Fitting a nanobody to a helical face of a Pedobacter response regulator protein

A protein surface that mixes oily side chains with charged ones poses a double problem: a binder must cover the nonpolar parts without stranding a charge away from water. The target here, a response regulatory domain-containing protein from Pedobacter antarcticus, offered such a surface, mostly on helices. Every structure and outcome below was computed, and no binding was measured.

Target sequence: MKSTTTLNIVIVDDNLIYQRIISYSLKQNSYNILFQAENGQDCLDQLRQSVVLPHLIILDLDMPVMNGYDTAIHLKASWPAIKIIAYSSTEDPKAFQKIMANGADHFVSKGNDIQELIRKIAQLIIPEVNENIQNGWRKV

Starting nanobody sequence: EVKLVESGGGLVQPGGSLRLSCAASGSISSFMFIGWYRQTPGKQRDLVADIEADGTLYYGDSVKGRFTISRDNTKNTVYLQMNSLKPEDTAVYYCYGIGFSLKEYWGQGTQVTVSS

Structure prediction before any mutation:
Amino acid sequence: MKSTTTLNIVIVDDNLIYQRIISYSLKQNSYNILFQAENGQDCLDQLRQSVVLPHLIILDLDMPVMNGYDTAIHLKASWPAIKIIAYSSTEDPKAFQKIMANGADHFVSKGNDIQELIRKIAQLIIPEVNENIQNGWRKV
Amino acid sequence: EVKLVESGGGLVQPGGSLRLSCAASGSISSFMFIGWYRQTPGKQRDLVADIEADGTLYYGDSVKGRFTISRDNTKNTVYLQMNSLKPEDTAVYYCYGIGFSLKEYWGQGTQVTVSS
């Protein structure tokens, strides 16, 4: 039985292939895609006009117009409740530290199986996922 | 290791038709997406059309209504039927696939030239 809560996710990526990959994988896992954006500025503009806010943004880092690092700063300033997963193939060795300092909740590398991203989404959005079985007790 | 080999390119007059084929050395049902990109000199590759694993079809705006993508899983082949061809369709056409492990596969390309 699917979840009784509709989980709204936004995809921010300037790469059409990755937008399609992420979109396909989210649909196969019964997540709702609220909208897709081509860069950080596009994301912010659409959020300002949206009646419904996402629970989660999947955020690329290397984008034209507004990159993911700057986007995360704006997102946390204006919509601090939205969770952020940075999803990037960046080769910048400081990328993880920088995006996490800017407010991302997780960082996932594009070089891995898409299921890694799906697992991180479940960890962030579904608070009663079977943490005791798969991830151990938080209090242990 | 899956290999993708294109065929069917060539010279055609405006308004004509061509059919491209992409033969895969392995099962095409294992791809998340499989289809076609094209590239004109000095430009980035553009997505023309692809087929998702669930059978959903995607077409780029410039080819919608003129091109038809299809596949034959028993022959591990993807087809691109190109009708009403325009000079702007002149490009190298690449078969492209991406699996669930996100490994990308590219063919060598086949030239399509639309010229009077």

Residues are numbered sequentially along each chain, without an antibody numbering scheme. In the starting model, the nanobody's M32 and F33 in CDR1 lay against the target's I21 and Y24, with F33 also reaching R20. In CDR2, D50 and E52 formed salt bridges with that arginine, and Y58 rested against it. Framework residues Y37 and L47 met the target's I17 and L16, while CDR3 covered I17, I21 and Y24. Each trial was built on and compared with the baseline, meaning the best design up to that point.

The first trial was F33E, and the variant's predicted affinity sank far below the baseline. The CDR1 phenylalanine had covered the target's R20, I21 and Y24, whereas the glutamate variant gave no reliable model of the complex. An acid near arginine can look attractive, but this one would probably have had to shed water beside a nonpolar patch.

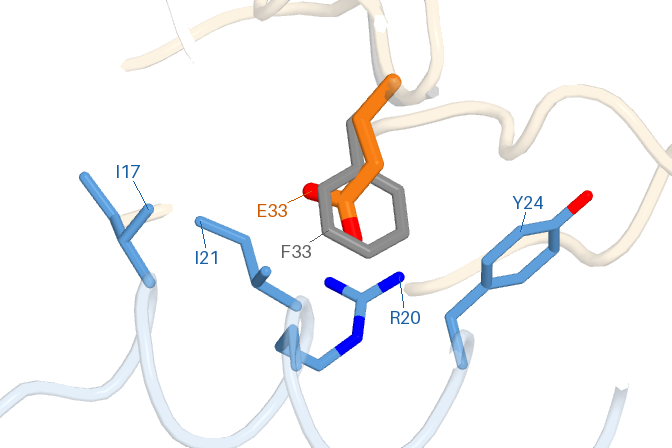
F33E laid onto the earlier design's pose near the target's I17, R20, I21 and Y24, with the old side chain gray, the new one orange and target residues blue. Here and below, any dashes link polar atoms that lie close in one sampled model; the discussion ignores those that don't recur across predictions.

Next came E104Q, and in a word, the prediction was better. The CDR3 glutamate had made no consistent contact, and glutamine only grazed the target's I17 and Y18. Elsewhere, the nanobody's I98 and W106 gained contact with the target's I17, and L47 with R20. Removing a charge at the edge of a nonpolar patch may have let its neighbors settle closer. E104Q entered the baseline.

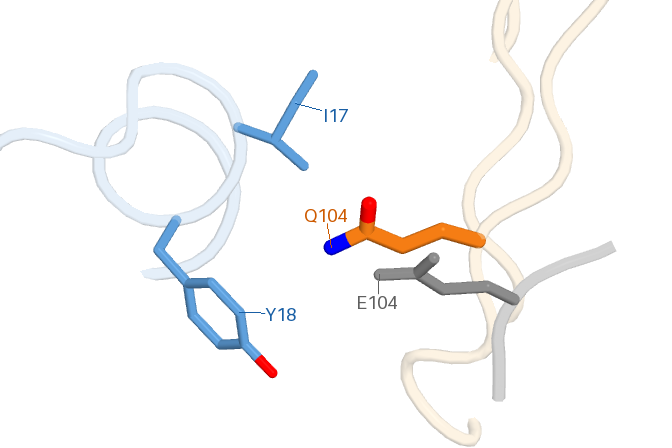
E104Q beside the target's I17 and Y18.

When E52P was assessed, the binder was predicted to underperform the baseline. Proline kept this CDR2 position against the target's Y24 but could not form the salt bridge with R20. The nanobody's D54 picked up packing and a backbone hydrogen bond with Y24, while Y96 lost the target's I17. The new contacts apparently did not repay the losses, and E52 stayed.

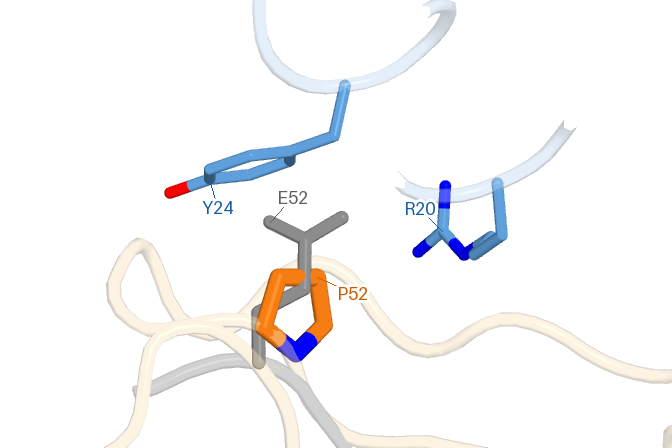
E52P with the target's R20 and Y24.

Introducing M32Q/L102I gave looser predicted binding. Glutamine in CDR1 met the target's Y24 as methionine had, and isoleucine in CDR3 kept I21 while adding I114. The nanobody's E52 gained packing against the target's R20, but L47 lost L16. Either the added polarity or the altered branching could have been costly, and the pair was dropped without being separated.

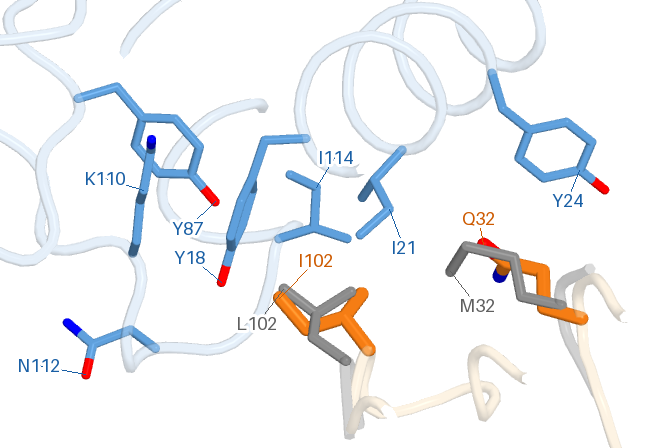
M32Q/L102I amid the target's Y18, I21, Y24, Y87, N112 and I114.

As a result of F33Y/I98L, much predicted affinity was lost. The original residues had shared the target's I21, with F33 also on R20 and Y24, and I98 on I17. The variant could not be placed on the target with confidence. An extra hydroxyl or a shifted branch might disturb a snug surface, but neither edit could be blamed individually.

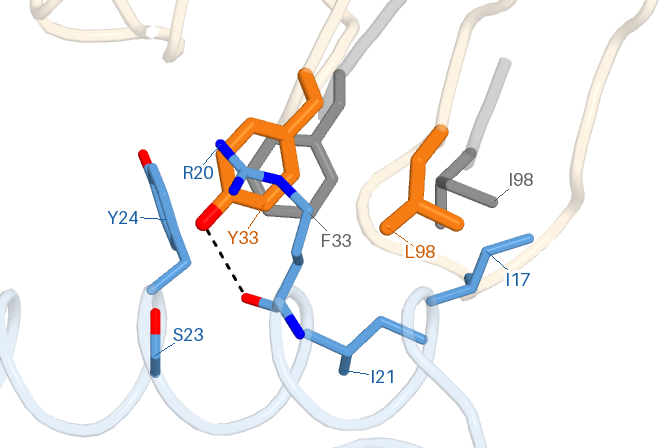
F33Y/I98L near the target's I17, R20, I21 and Y24.

With F33L, the binder was predicted to bind the target more avidly. Leucine kept the target's R20 and I21 and gave up Y24. Meanwhile, the nanobody's M32 gained contact with I21, and E52 formed a further salt bridge, to the target's K27. A smaller side chain that was still nonpolar seems to have allowed a better fit around it. F33L was carried forward.

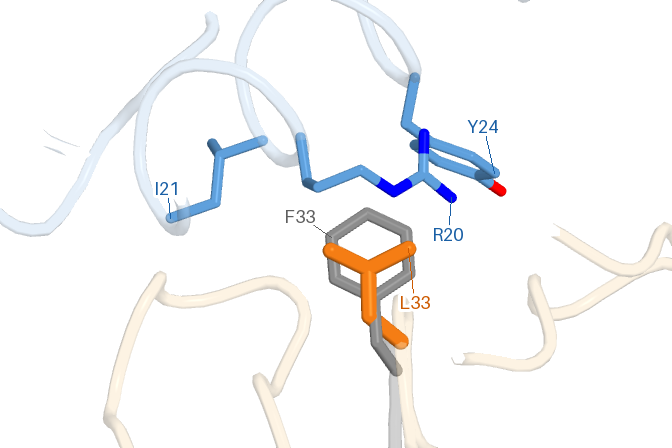
F33L with the target's R20, I21 and Y24.

The T56G/I98V variant's computed affinity rose above the baseline. Position 56 in CDR2 had no lasting contact before or after. In CDR3, the shorter valine held the target's I21 and released I17, and the nanobody's D54 gained a hydrogen bond to the target's Q28. Glycine may have freed its loop, or valine may have eased crowding. The credit could not be divided, and both edits were kept.

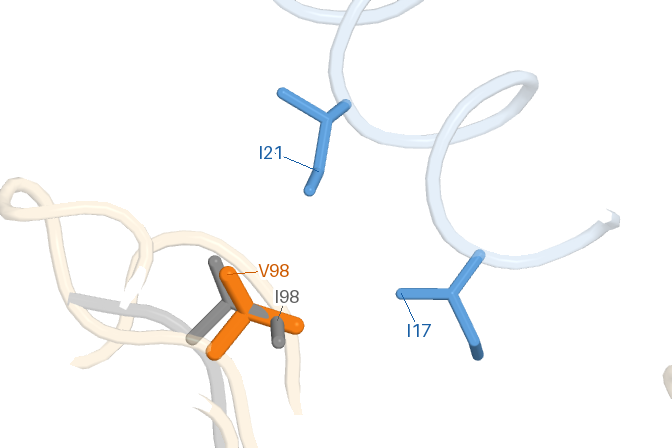
I98V beside the target's I17 and I21.

For D54E/Y58L, both in CDR2, the prediction was far worse. The longer acid traded its hydrogen bond with the target's Q28 for a hydrogen bond and packing with Y24. Leucine still touched the target's R20, although the nanobody's L47 no longer did. An aromatic ring can lie flat against arginine's charged group in a way leucine cannot, but the redirected acid could also have mattered. Neither edit was retained.

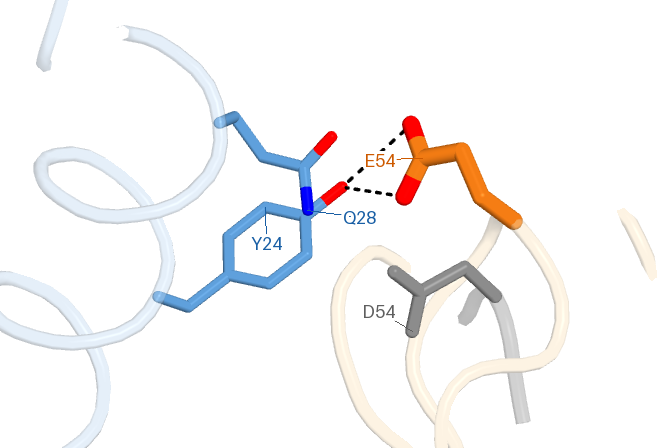
D54E with the target's Y24 and Q28.

On assessment of L33E/Y58F, the binder was predicted to fall far short of the baseline. Leucine had lain against the target's R20 and I21, and tyrosine against R20, but the variant yielded no trustworthy arrangement. Since glutamate at 33 had already fared badly alone, it was the likelier cause. The value of the tyrosine's hydroxyl remained unknown.

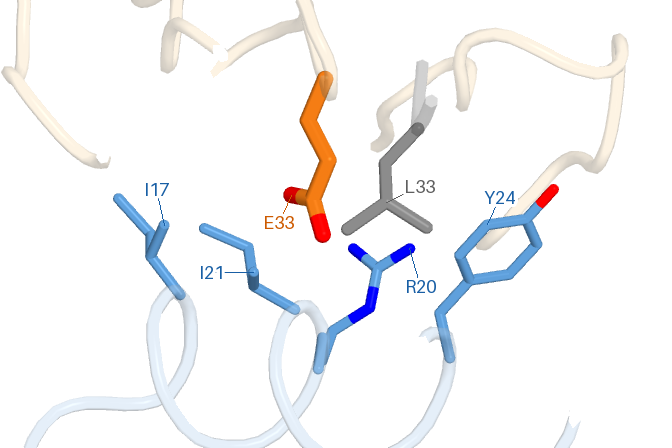
L33E near the target's I17, R20, I21 and Y24.

Once L33M/Y58S was introduced, modelled binding became much looser. Methionine kept the target's R20 but exchanged I21 for Y24, serine scarcely reached R20, and the nanobody's L47 lost the target's L16. Stripping the ring from beside the arginine was a plausible cost, as was uncovering part of I21, so this pair did not settle whether methionine alone would be tolerated.

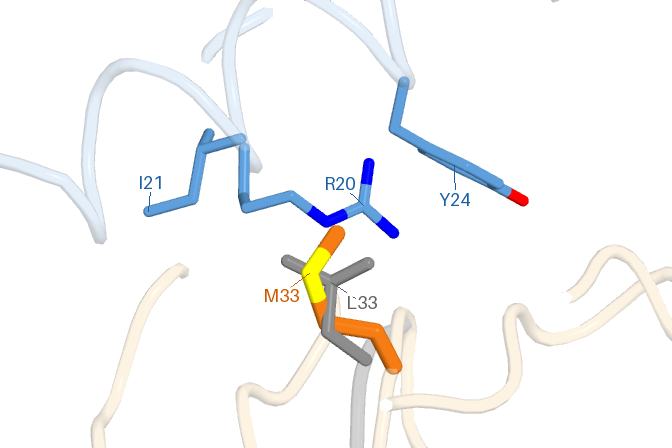
L33M with the target's R20, I21 and Y24.

E52I brought a large loss of predicted affinity. By now the glutamate bridged the target's R20 and K27 and rested on Y24, and with isoleucine no dependable complex emerged. Together with the proline result, this suggested that the position needed its negative charge, and that nonpolar contact with the tyrosine was no substitute.

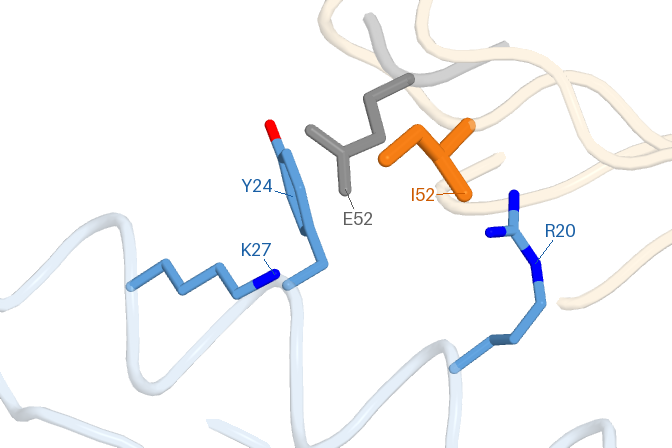
E52I near the target's R20, Y24 and K27.

With Q104W, the binder was expected to hold the target less avidly. Where glutamine had merely brushed the target's I17 and Y18, tryptophan lay against both and reached I21. The contacts did not explain the decline. They did show that covering more surface need not improve a prediction, and Q104 stayed.

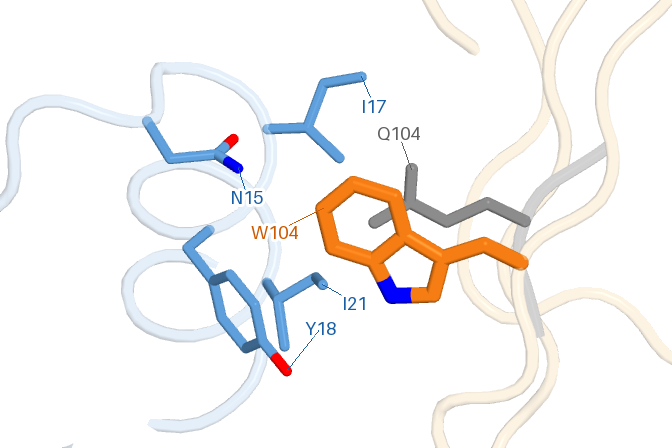
Q104W with the target's N15, I17, Y18 and I21.

The Y96D variant's predicted affinity dropped far below the baseline. Tyrosine at the base of CDR3 had covered the target's I17, which aspartate hardly touched, and the nanobody's L47 lost the target's L16. Replacing a broad ring with a short acid likely removed useful packing and put a charge beside a side chain that could offer it no partner.

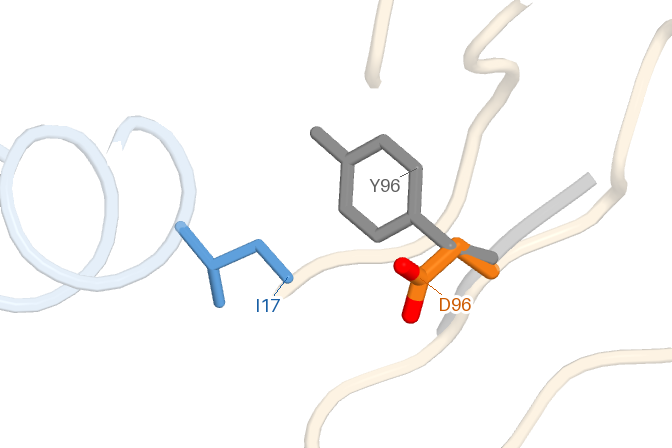
Y96D beside the target's I17.

Summed up in a word, the prediction for L33F/G99T was worse. Phenylalanine met the target's R20 and I21 as leucine had, and position 99 in CDR3 made no steady contact as either residue. The losses lay elsewhere: the nanobody's M32 left the target's I21, E52 lost its bridge to K27, and D54 lost its hydrogen bond to Q28. Either edit might have shifted the loops.

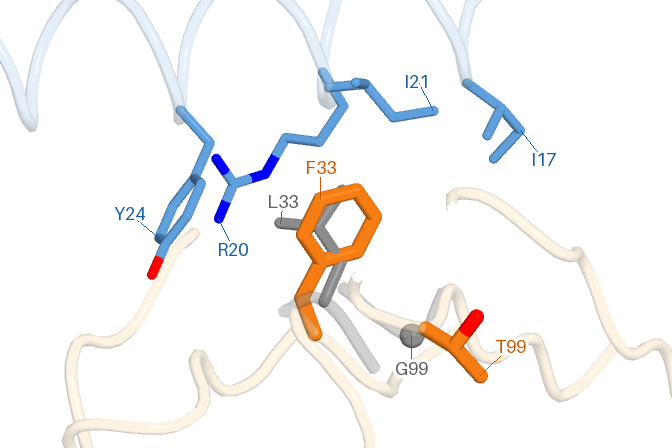
L33F/G99T with the target's I17, R20, I21 and Y24.

Assessed on its own, L33F was predicted to underperform the baseline. The ring added the target's Y24 to R20 and I21, and the nanobody's Q104 settled against I17, yet M32 again lost I21. This reversal was therefore enough to cause a decline without G99T. It supported the inference that leucine left room for its neighbor to pack, and L33 remained.

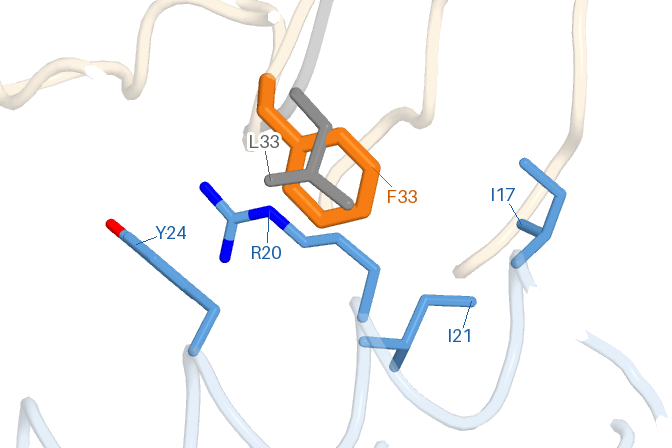
L33F with the target's I17, R20, I21 and Y24.

Introducing D50N in CDR2 led to much looser predicted binding. Aspartate had formed a salt bridge with the target's R20, whereas asparagine made only glancing contact. Because the two side chains are nearly the same size and shape, this was an especially clean sign that the charge itself mattered.

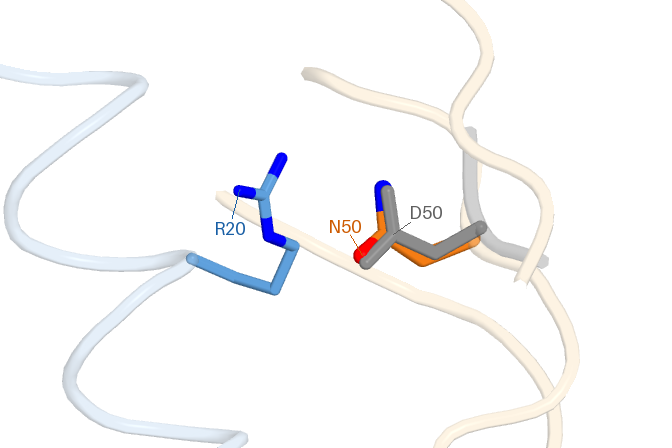
D50N beside the target's R20.

As a result of D50W, predicted affinity fell sharply. The salt bridge with the target's R20 was no longer possible, and the variant had no convincing docked position. Tryptophan can stack on arginine, but here it removed the charge and probably crowded the site as well. D50 stayed.

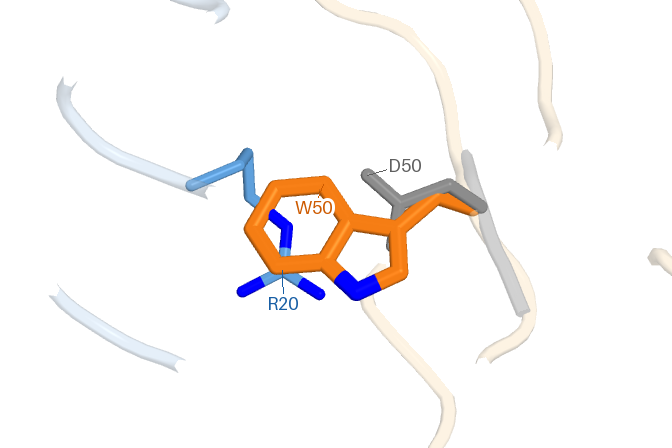
D50W laid onto the earlier design's pose near the target's R20.

With L102N, the binder was predicted to bind the target less avidly. In this baseline, the CDR3 leucine lay against the target's N112 and I114. Asparagine instead made hydrogen bonds to the target's Y87 and the backbone of N112. Such bonds largely replace ones already made with water, so they may not have compensated for the lost nonpolar packing. L102 was kept.

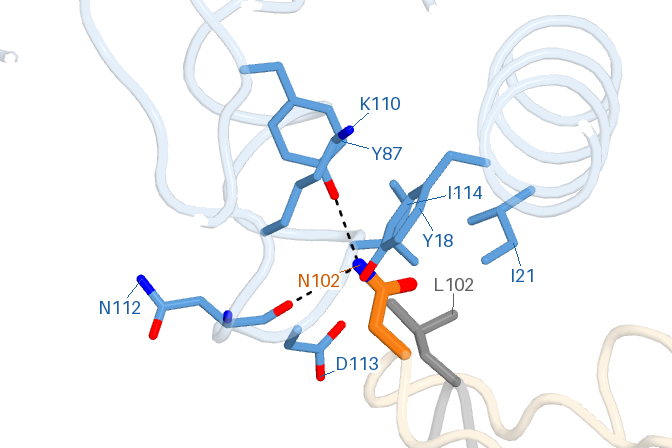
L102N amid the target's Y18, I21, Y87, N112 and I114.

The best design overall carried F33L/T56G/I98V/E104Q. It was predicted to be far better than the starting nanobody, and its interface was modelled with confidence.

Final nanobody sequence: EVKLVESGGGLVQPGGSLRLSCAASGSISSFMLIGWYRQTPGKQRDLVADIEADGGLYYGDSVKGRFTISRDNTKNTVYLQMNSLKPEDTAVYYCYGVGFSLKQYWGQGTQVTVSS

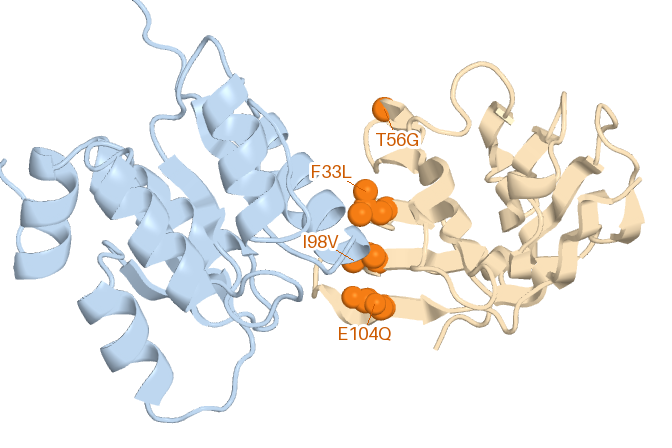
The whole final complex, with the target pale blue, the binder pale orange and the side chains that differ from the start shown as orange spheres.

Against this target, the predictions favored acids facing the basic residues: the binder's D50 paired with the target's R20, and E52 with both R20 and K27. The binder's L47 and Y58 flanked that arginine, and D54 reached the target's Q28. Keeping Y58 looked prudent, although it was only ever changed alongside another residue.

Over the rest of the site, the predictions favored well-fitted nonpolar side chains. The binder's M32, L33 and V98 covered the target's I21, with M32 and F100 on Y24, while Y37, Y96 and W106 covered I17, and L102 met I114. Leucine was preferred to phenylalanine at binder position 33, and neutral glutamine to either glutamate or tryptophan at 104. The changes to avoid were removing the negative charge at 50 or 52, placing an acid at 33 or 96, trading the leucine at 102 for a polar amide, and adding bulk simply to touch more of the target.